Our starting design is a 71-residue minibinder, a pair of helices preceded by an aspartate-rich loop, and it sits against a four helix bundle protein from Coriobacteriia.

The target sequence is: MSVPKRLRKKSRLEVFRDSADLAEYVLKITSNEKVFKPEHRVVTEKIISATLDASRFIWCANEIRIRKDDPELYLERRRLQDMAMTALREQLYLIDLAWDVMHLSERRAKYWIGKVVDLRAKVDSWRESDVRRYGRL

The starting binder is: KKRRRDDDDDDDFDSDEDEDEFAALQSELQAAAREVLYNLATGDTPGYRKSLAKFAKAFAKLIPFLDRLAQ

Modelled complex:
């Protein structure tokens, strides 16, 4: 059972929008020196790096245009989607670390986690759509 | 240039111009974010602030573009 083309386009645009929105949110909150202090810079750098990796993998995955006569394209896009989901999982670990060892409030931690979980779910939906469309062997 | 075919992947963009603009805006956003990380890691506070501003500018261009495409 396949999803209509317009819904697939809309869902993919939401992935890019949410990816950019998450990056903007992360850069905004990590600029708060009362929470992300200089002594915590290594954690801050890892958080930003994980966010950028996820965004980069999403962008690279979208640049691949799958052709059914070239299965390497599908495999590479799936790999990049998986790498994005892994980077988002790493960010969840880092948020928990910041919550434990910094003055990150519960409200902010839960809101931030929600944004990461929601984006990861959308990347997973995109990946599953590709599996249904191109994954037959 | 690029043509749609029945068995080809989805085309996210109505025109090559939109596809090119998306790629340019994404590249600009990613480059600014990498500058933020570099300046943070090297302790360059003025550079960090400049790169945050660059990111905000790129973000402010990208979001309306994506909202327009989604309509």
């Amino acid at each position: 059972m396949s999803v209509p083309k317009r819904l697939r386009k809309k869902s993919r645009l939401e992935v890019f929008r949410d990816s950019a929105d998450l990056a903007e949110y992360v850069l905004k909150i990590t600029s708060n020196e009362k929470v992300f202090k200089p002594e915590h810079r290594v954690v801050t750098e890892k958080i930003i790096s994980a966010t950028l990796d996820a965004s980069r993998f999403i962008w690279c995955a979208n640049e691949i245009r799958i052709r059914k006569d070239d299965p390497e394209l599908y495999l590479e896009r799936r790999r990049l989607q998986d790498m994005a989901m892994t980077a988002l999982r790493e960010q969840l670990y880092l948020i928990d670390l910041a919550w434990d060892v910094m003055h990150l409030s519960e409200r902010r931690a839960k809101y931030w986690i929600g944004k990461v979980v929601d984006l990861r779910a959308k990347v997973d939906s995109w990946r599953e759509s590709d599996v249904r469309r191109y994954g037959r062997l | 240039k690029k043509r749609r075919r029945d068995d080809d992947d989805d085309d996210d963009f109505d025109s090559d111009e939109d596809e090119d603009e998306f790629a340019a805006l994404q590249s600009e956003l990613q480059a600014a974010a990498r500058e933020v990380l570099y300046n943070l890691a090297t302790g360059d506070t003025p550079g960090y602030r400049k790169s945050l501003a660059k990111f905000a500018k790129a973000f402010a261009k990208l979001i309306p573009f994506l909202d327009r495409l989604a309509q």

The binder's loop lies among the target's basic residues, including Arg8, Lys9, Arg12 and Arg133. Its first helix covers the target's Phe16, Trp59 and Leu52, while its second follows the target from Ser31 back to Leu13. Every structure and every verdict on binding here is computed, not measured.

We begin with Q30V+Y48T, which is predicted to bind far worse. The binder's Val30 rests against the target's Trp59, which glutamine only grazed, but Thr48 gives up the tyrosine's contact with target Ser31. Packing by binder Leu37, Leu40 and Leu69 also thins, so the damage may reach beyond the two swaps. The starting design remains the current lead.

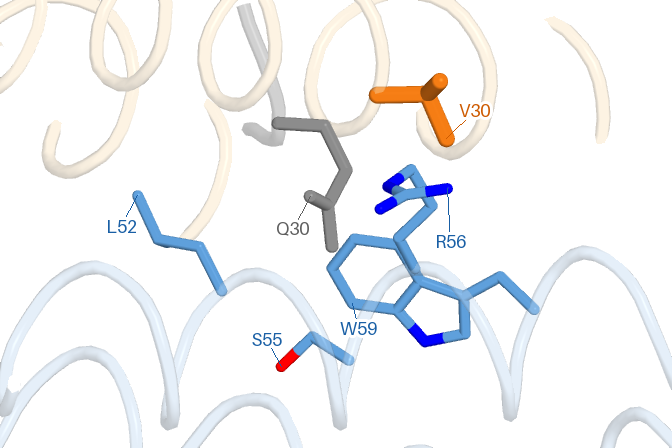
Q30V beside target Ser55, Arg56 and Trp59, with the old side chain gray, the new one orange and target residues blue. Throughout, dashed lines are the polar contacts of just the one model drawn; only those that persist from model to model count as bonds in the text.

With L37I+I63Y+L69A, the modelled interface deteriorates sharply. Binder Ile37 keeps the target's Ile48 and Leu52 but loses Glu45 and Ser49, and Ala69 scarcely reaches target Leu13. Tyr63 adds target Asp21 to its contact with Arg17, which apparently cannot make up for the lost packing.

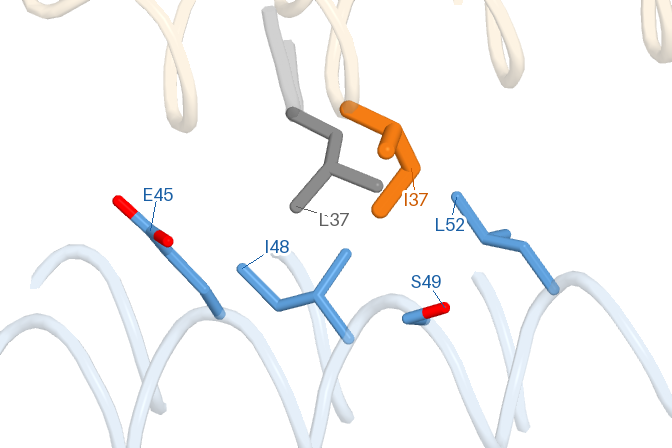
L37I with target Glu45, Ile48, Ser49 and Leu52.

The mutant L52I+F59N is predicted to bind better. Binder Ile52 lies on target Leu27 just as leucine did. At binder position 59, phenylalanine lay across the target's Ala20, Asp21 and Glu24, whereas asparagine hydrogen bonds to Glu24 and the backbone of Ala20. A neutral amide plausibly suits this acidic patch better than an aromatic ring, though neither swap is tested alone. This becomes the current lead.

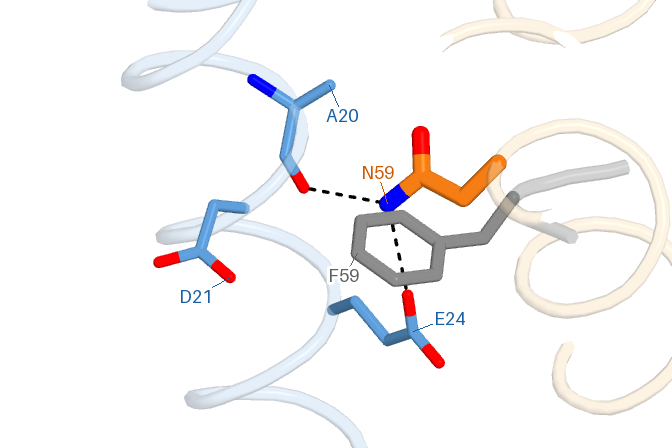
F59N with target Ala20, Asp21 and Glu24.

Adding A56I+A60S+A70M is predicted to improve binding. The binder's two alanines at 56 and 70 hardly reached the target. Now Ile56 packs against target Glu24 and Lys28, and Met70 settles among Lys10, Leu13, Glu14 and Arg17. Even charged residues offer carbon stems to pack against, and covering them is a likely source of the gain. Position 60 makes no lasting contact either way. All three swaps join the current lead.

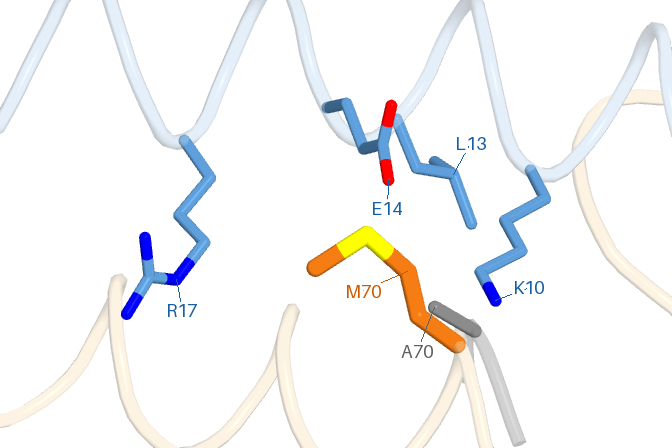
A70M with target Lys10, Leu13, Glu14 and Arg17.

For D7H+D10E+I63K, predicted binding is essentially unchanged. Binder His7 stays on target Arg65 without the aspartate's salt bridge, while Glu10 keeps the bridges to target Arg8 and Arg133 and adds Arg12. Lys63 trades packing on target Arg17 and Ala20 for a bridge to Asp21. Gains and losses seem to cancel, and we keep the current lead.

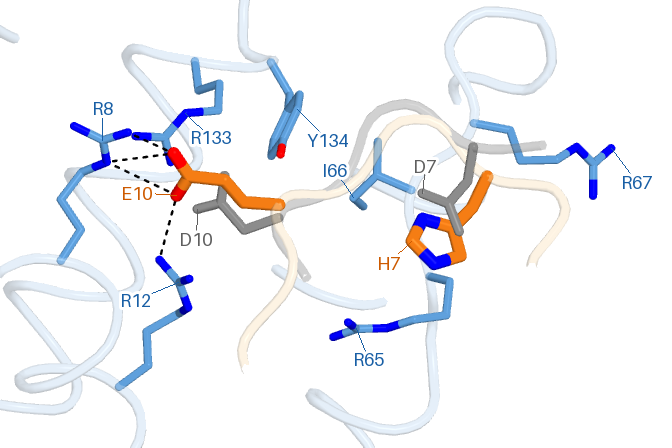
D10E and D7H with target Arg8, Arg12, Arg65 and Arg133.

V36T+L37F+L40E is expected neither to help nor to hurt appreciably. Binder Thr36 retains target Leu52, and Phe37 extends from target Ser49 and Leu52 to Asp53. Glu40 gives up target Ile48 and hydrogen bonds to Ser49, but places its negative charge near Glu45, which may offset the new bond. The swaps are set aside.

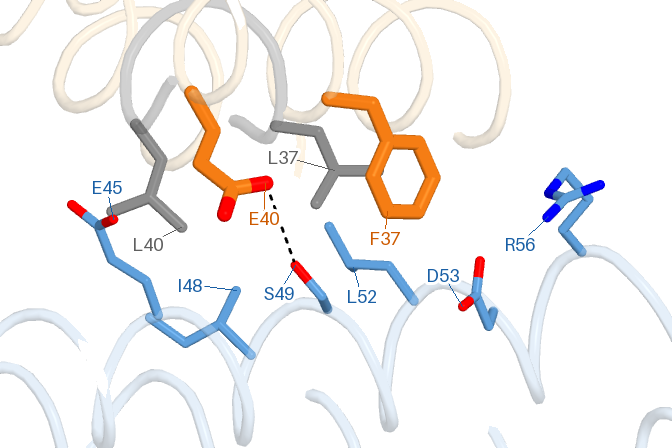
L37F and L40E with target Glu45, Ile48, Ser49, Leu52 and Asp53.

D12Y+N59D+D67E is predicted to impair binding severely. The model finds no reliable placement, so we can reason only from the old contacts. Binder Asp12 formed salt bridges with target Arg12 and Arg65, which tyrosine cannot do, and Asp67 paired with target Arg17. Turning binder Asn59 into aspartate also removes a hydrogen bond donor and would put an acid beside target Glu24. That repulsion is a reasonable suspect, but is unproven.

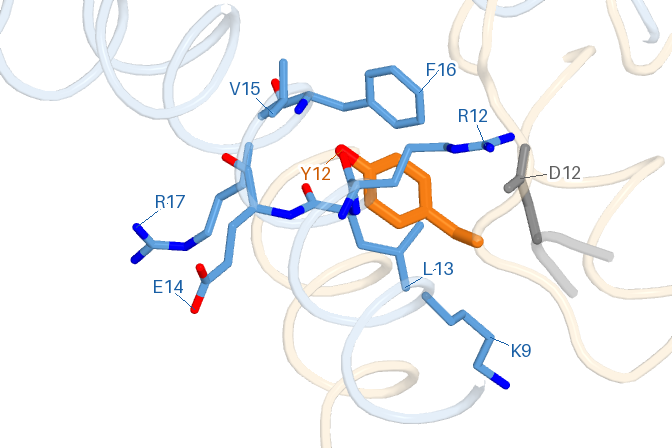
D12Y, with the mutant laid onto the earlier pose, near target Lys9, Arg12 and Leu13.

Next is D10E+F55N+D67Y, and predicted binding is greatly reduced. Again there is no trustworthy pose. We have seen D10E tolerated in other company, which points toward the remaining swaps. Asparagine is a small, polar substitute for binder Phe55, which covered target Ala23, Glu24 and Leu27, and tyrosine at 67 cannot keep the salt bridge to target Arg17.

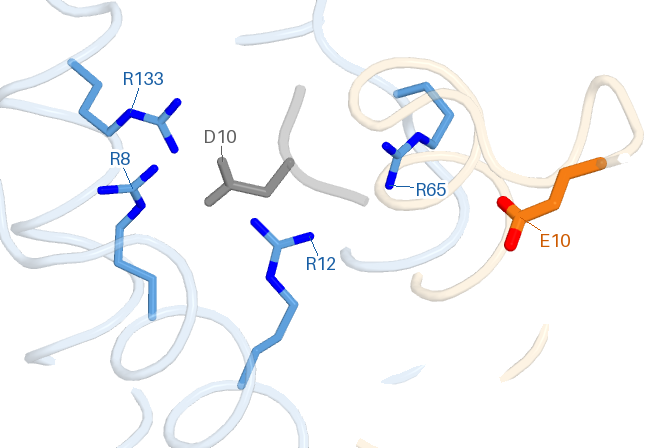
D10E, with the mutant laid onto the earlier pose, near target Arg8, Arg12, Arg65 and Arg133.

Q26M+A41K leaves predicted binding about where it was. Binder Met26 leans on target Trp59 as glutamine did, and binder Phe22 now touches that ring too. Position 41 stays out of steady contact. Either long side chain seems to serve at 26, and the current lead stands.

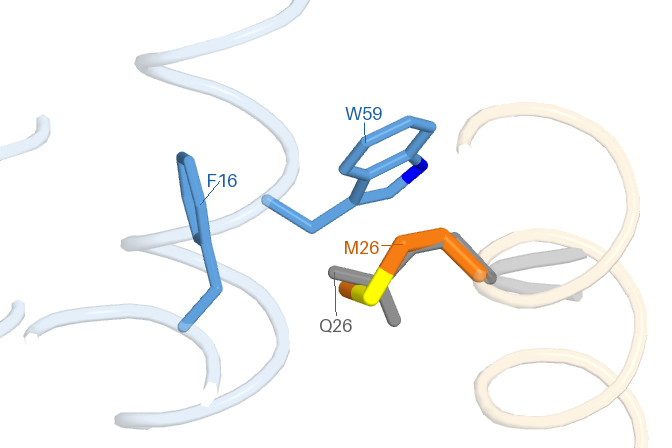
Q26M with target Phe16 and Trp59.

Under D9N+D10M+L62P, the modelled interface deteriorates badly. Binder Asp9 bridged to target Arg12, Arg65 and Arg77 and hydrogen bonded to the backbone of Ile66, whereas asparagine only brushes Ile66 and Arg133. Met10 loses the bridges to target Arg8 and Arg133. Binder Leu62 had little contact, but proline could disrupt the second helix, and the pose does shift. Lost charge, a bent helix or both could be responsible.

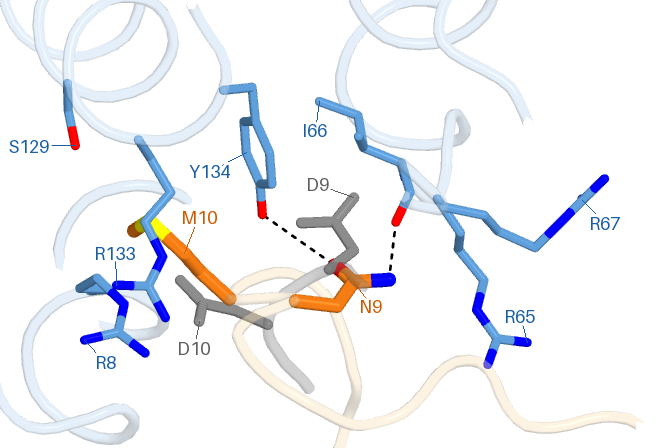
D9N and D10M with target Arg8, Arg65, Ile66 and Arg133.

D12L+F55L+M70E is predicted to bind about as well as the current lead, which stays. Binder Leu12 replaces salt bridges with packing on target Lys9 and Arg12, while neighbouring Asp11 picks up target Arg65. Leu55 still covers target Glu24 and Leu27, suggesting that a hydrophobic side chain suffices there. Glu70 loses methionine's packing and sits near the like charge of target Glu14. The contacts do not explain why that costs so little, and they caution against crediting Met70 alone for the earlier gain.

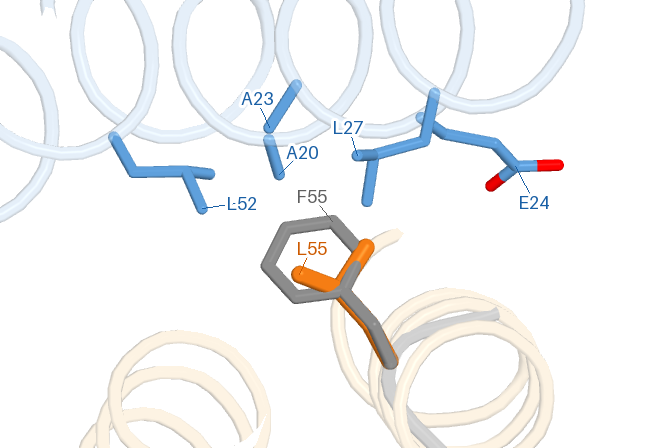
F55L with target Ala23, Glu24 and Leu27.

The combination L29I+Q30G+I52V is expected to hurt binding. Binder Gln30 hydrogen bonded to target Ser55 and lay against Trp59. Glycine does neither and tends to destabilize helices, making it the likeliest cause. Binder position 29 loses only a faint touch on target Ala20, and Val52 keeps target Leu27.

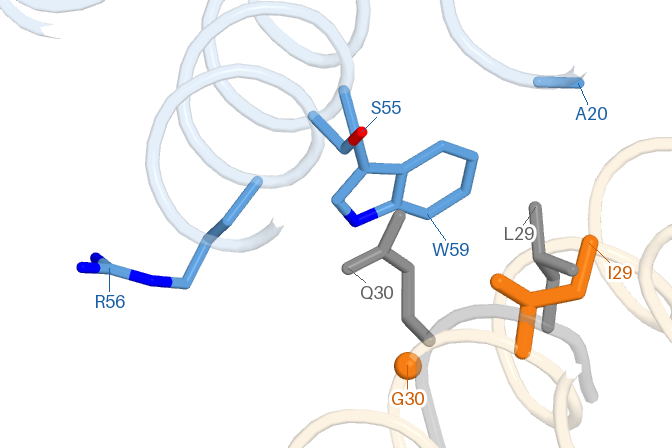
Q30G and L29I with target Ala20, Ser55 and Trp59.

With F13M+L37M+L62F, the modelled interface holds roughly steady. Binder Met13 is as peripheral as the phenylalanine it replaces. Met37 adds target Ile48 to Ser49 and Leu52, and Phe62 reaches target Phe16 and Ala20. Meanwhile binder Asp9 lets go of target Arg65 and finds other partners. The extra packing brings no net predicted benefit, so we pass over it.

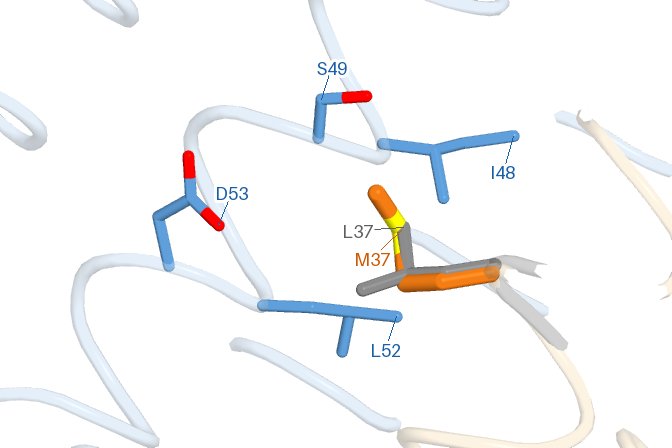
L37M with target Ile48, Ser49 and Leu52.

D10A+L40I+I56Y makes little difference to predicted binding and is not kept. Binder Ala10 abandons its salt bridges, but Asp9 takes over target Arg133 and Asp11 pairs with target Lys5, so neighbouring acids appear able to cover for one another. Ile40 preserves the packing on target Glu45 and Ile48. Tyr56 keeps target Glu24 and Lys28, adding Leu27 and a hydrogen bond to the backbone of Lys28.

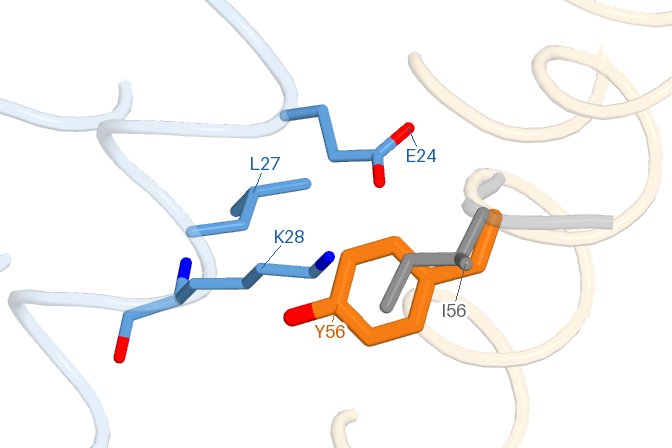
I56Y with target Glu24, Leu27 and Lys28.

For D6H+D12Q+F13L, predicted binding is much the same. Binder positions 6 and 13 have at most glancing contacts before and after. Gln12 loses the bridges to target Arg12 and Arg65, but binder Asp11 steps in at Arg12, which may be why the loss is absorbed. The current lead is retained.

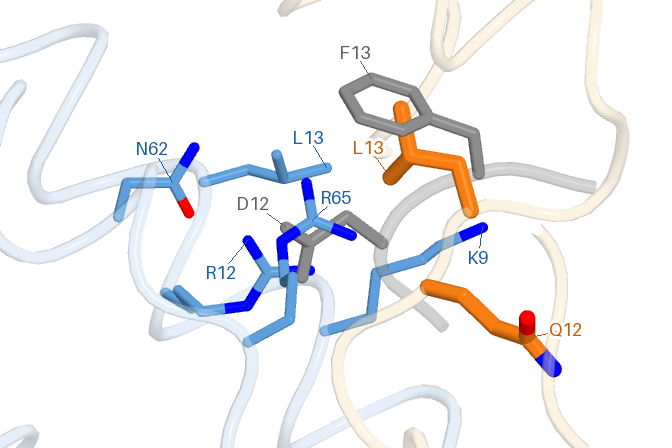
D12Q and F13L with target Lys9, Arg12, Leu13 and Arg65.

D10Y+D11G+R49K is predicted to bind about equally well. Binder Tyr10 loses the bridges to target Arg8 and Arg133 and, like Gly11, merely skims Arg65. Position 49 gives up a marginal touch on target Glu33. Binder Glu19 now pairs with target Arg65, perhaps compensating, and the swaps are not adopted.

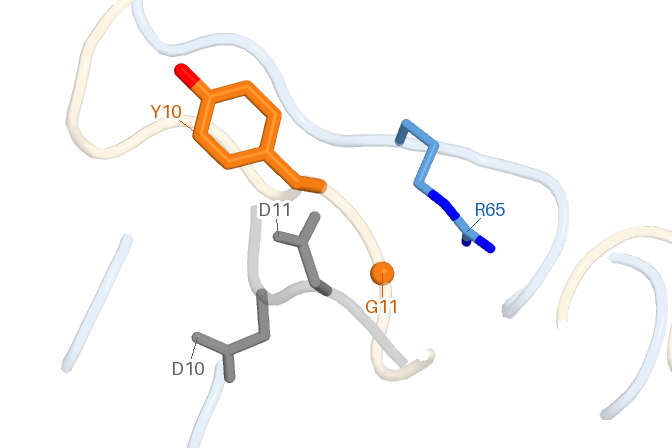
D10Y and D11G near target Arg65, with the old binder laid onto the new pose.

The best design overall therefore carries L52I+A56I+F59N+A60S+A70M. It is predicted to bind better than the start, with a confidently modelled interface.

Its sequence is: KKRRRDDDDDDDFDSDEDEDEFAALQSELQAAAREVLYNLATGDTPGYRKSIAKFIKANSKLIPFLDRLMQ

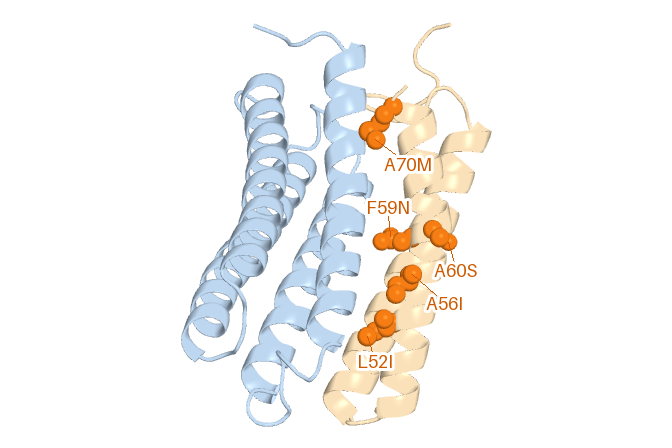
The whole final complex, target in pale blue and binder in pale orange, with side chains that differ from the start as orange spheres.

So what does this target want? The predictions favor an acidic loop against its arginines, centred on binder Asp9, which also holds the backbone of target Ile66. The binder's acids at 7, 10 and 12 look individually replaceable. On the first helix, they favor a long side chain at 26 and glutamine at 30 against target Trp59, with leucine, methionine or phenylalanine at 37 over target Leu52.

On the second helix, they favor hydrophobic residues at 52 and 55 over target Leu27, something larger than alanine at 56, and neutral asparagine at 59 beside target Glu24. Binder Asp67 pairs with target Arg17, and Met70 adds packing but seems optional. Since swaps always come in groups, the warnings are inferences: avoid an acid at binder position 59, a small polar residue at 55, glycine at 30 and proline within the helix, and be wary of replacing Asp9 or Asp67.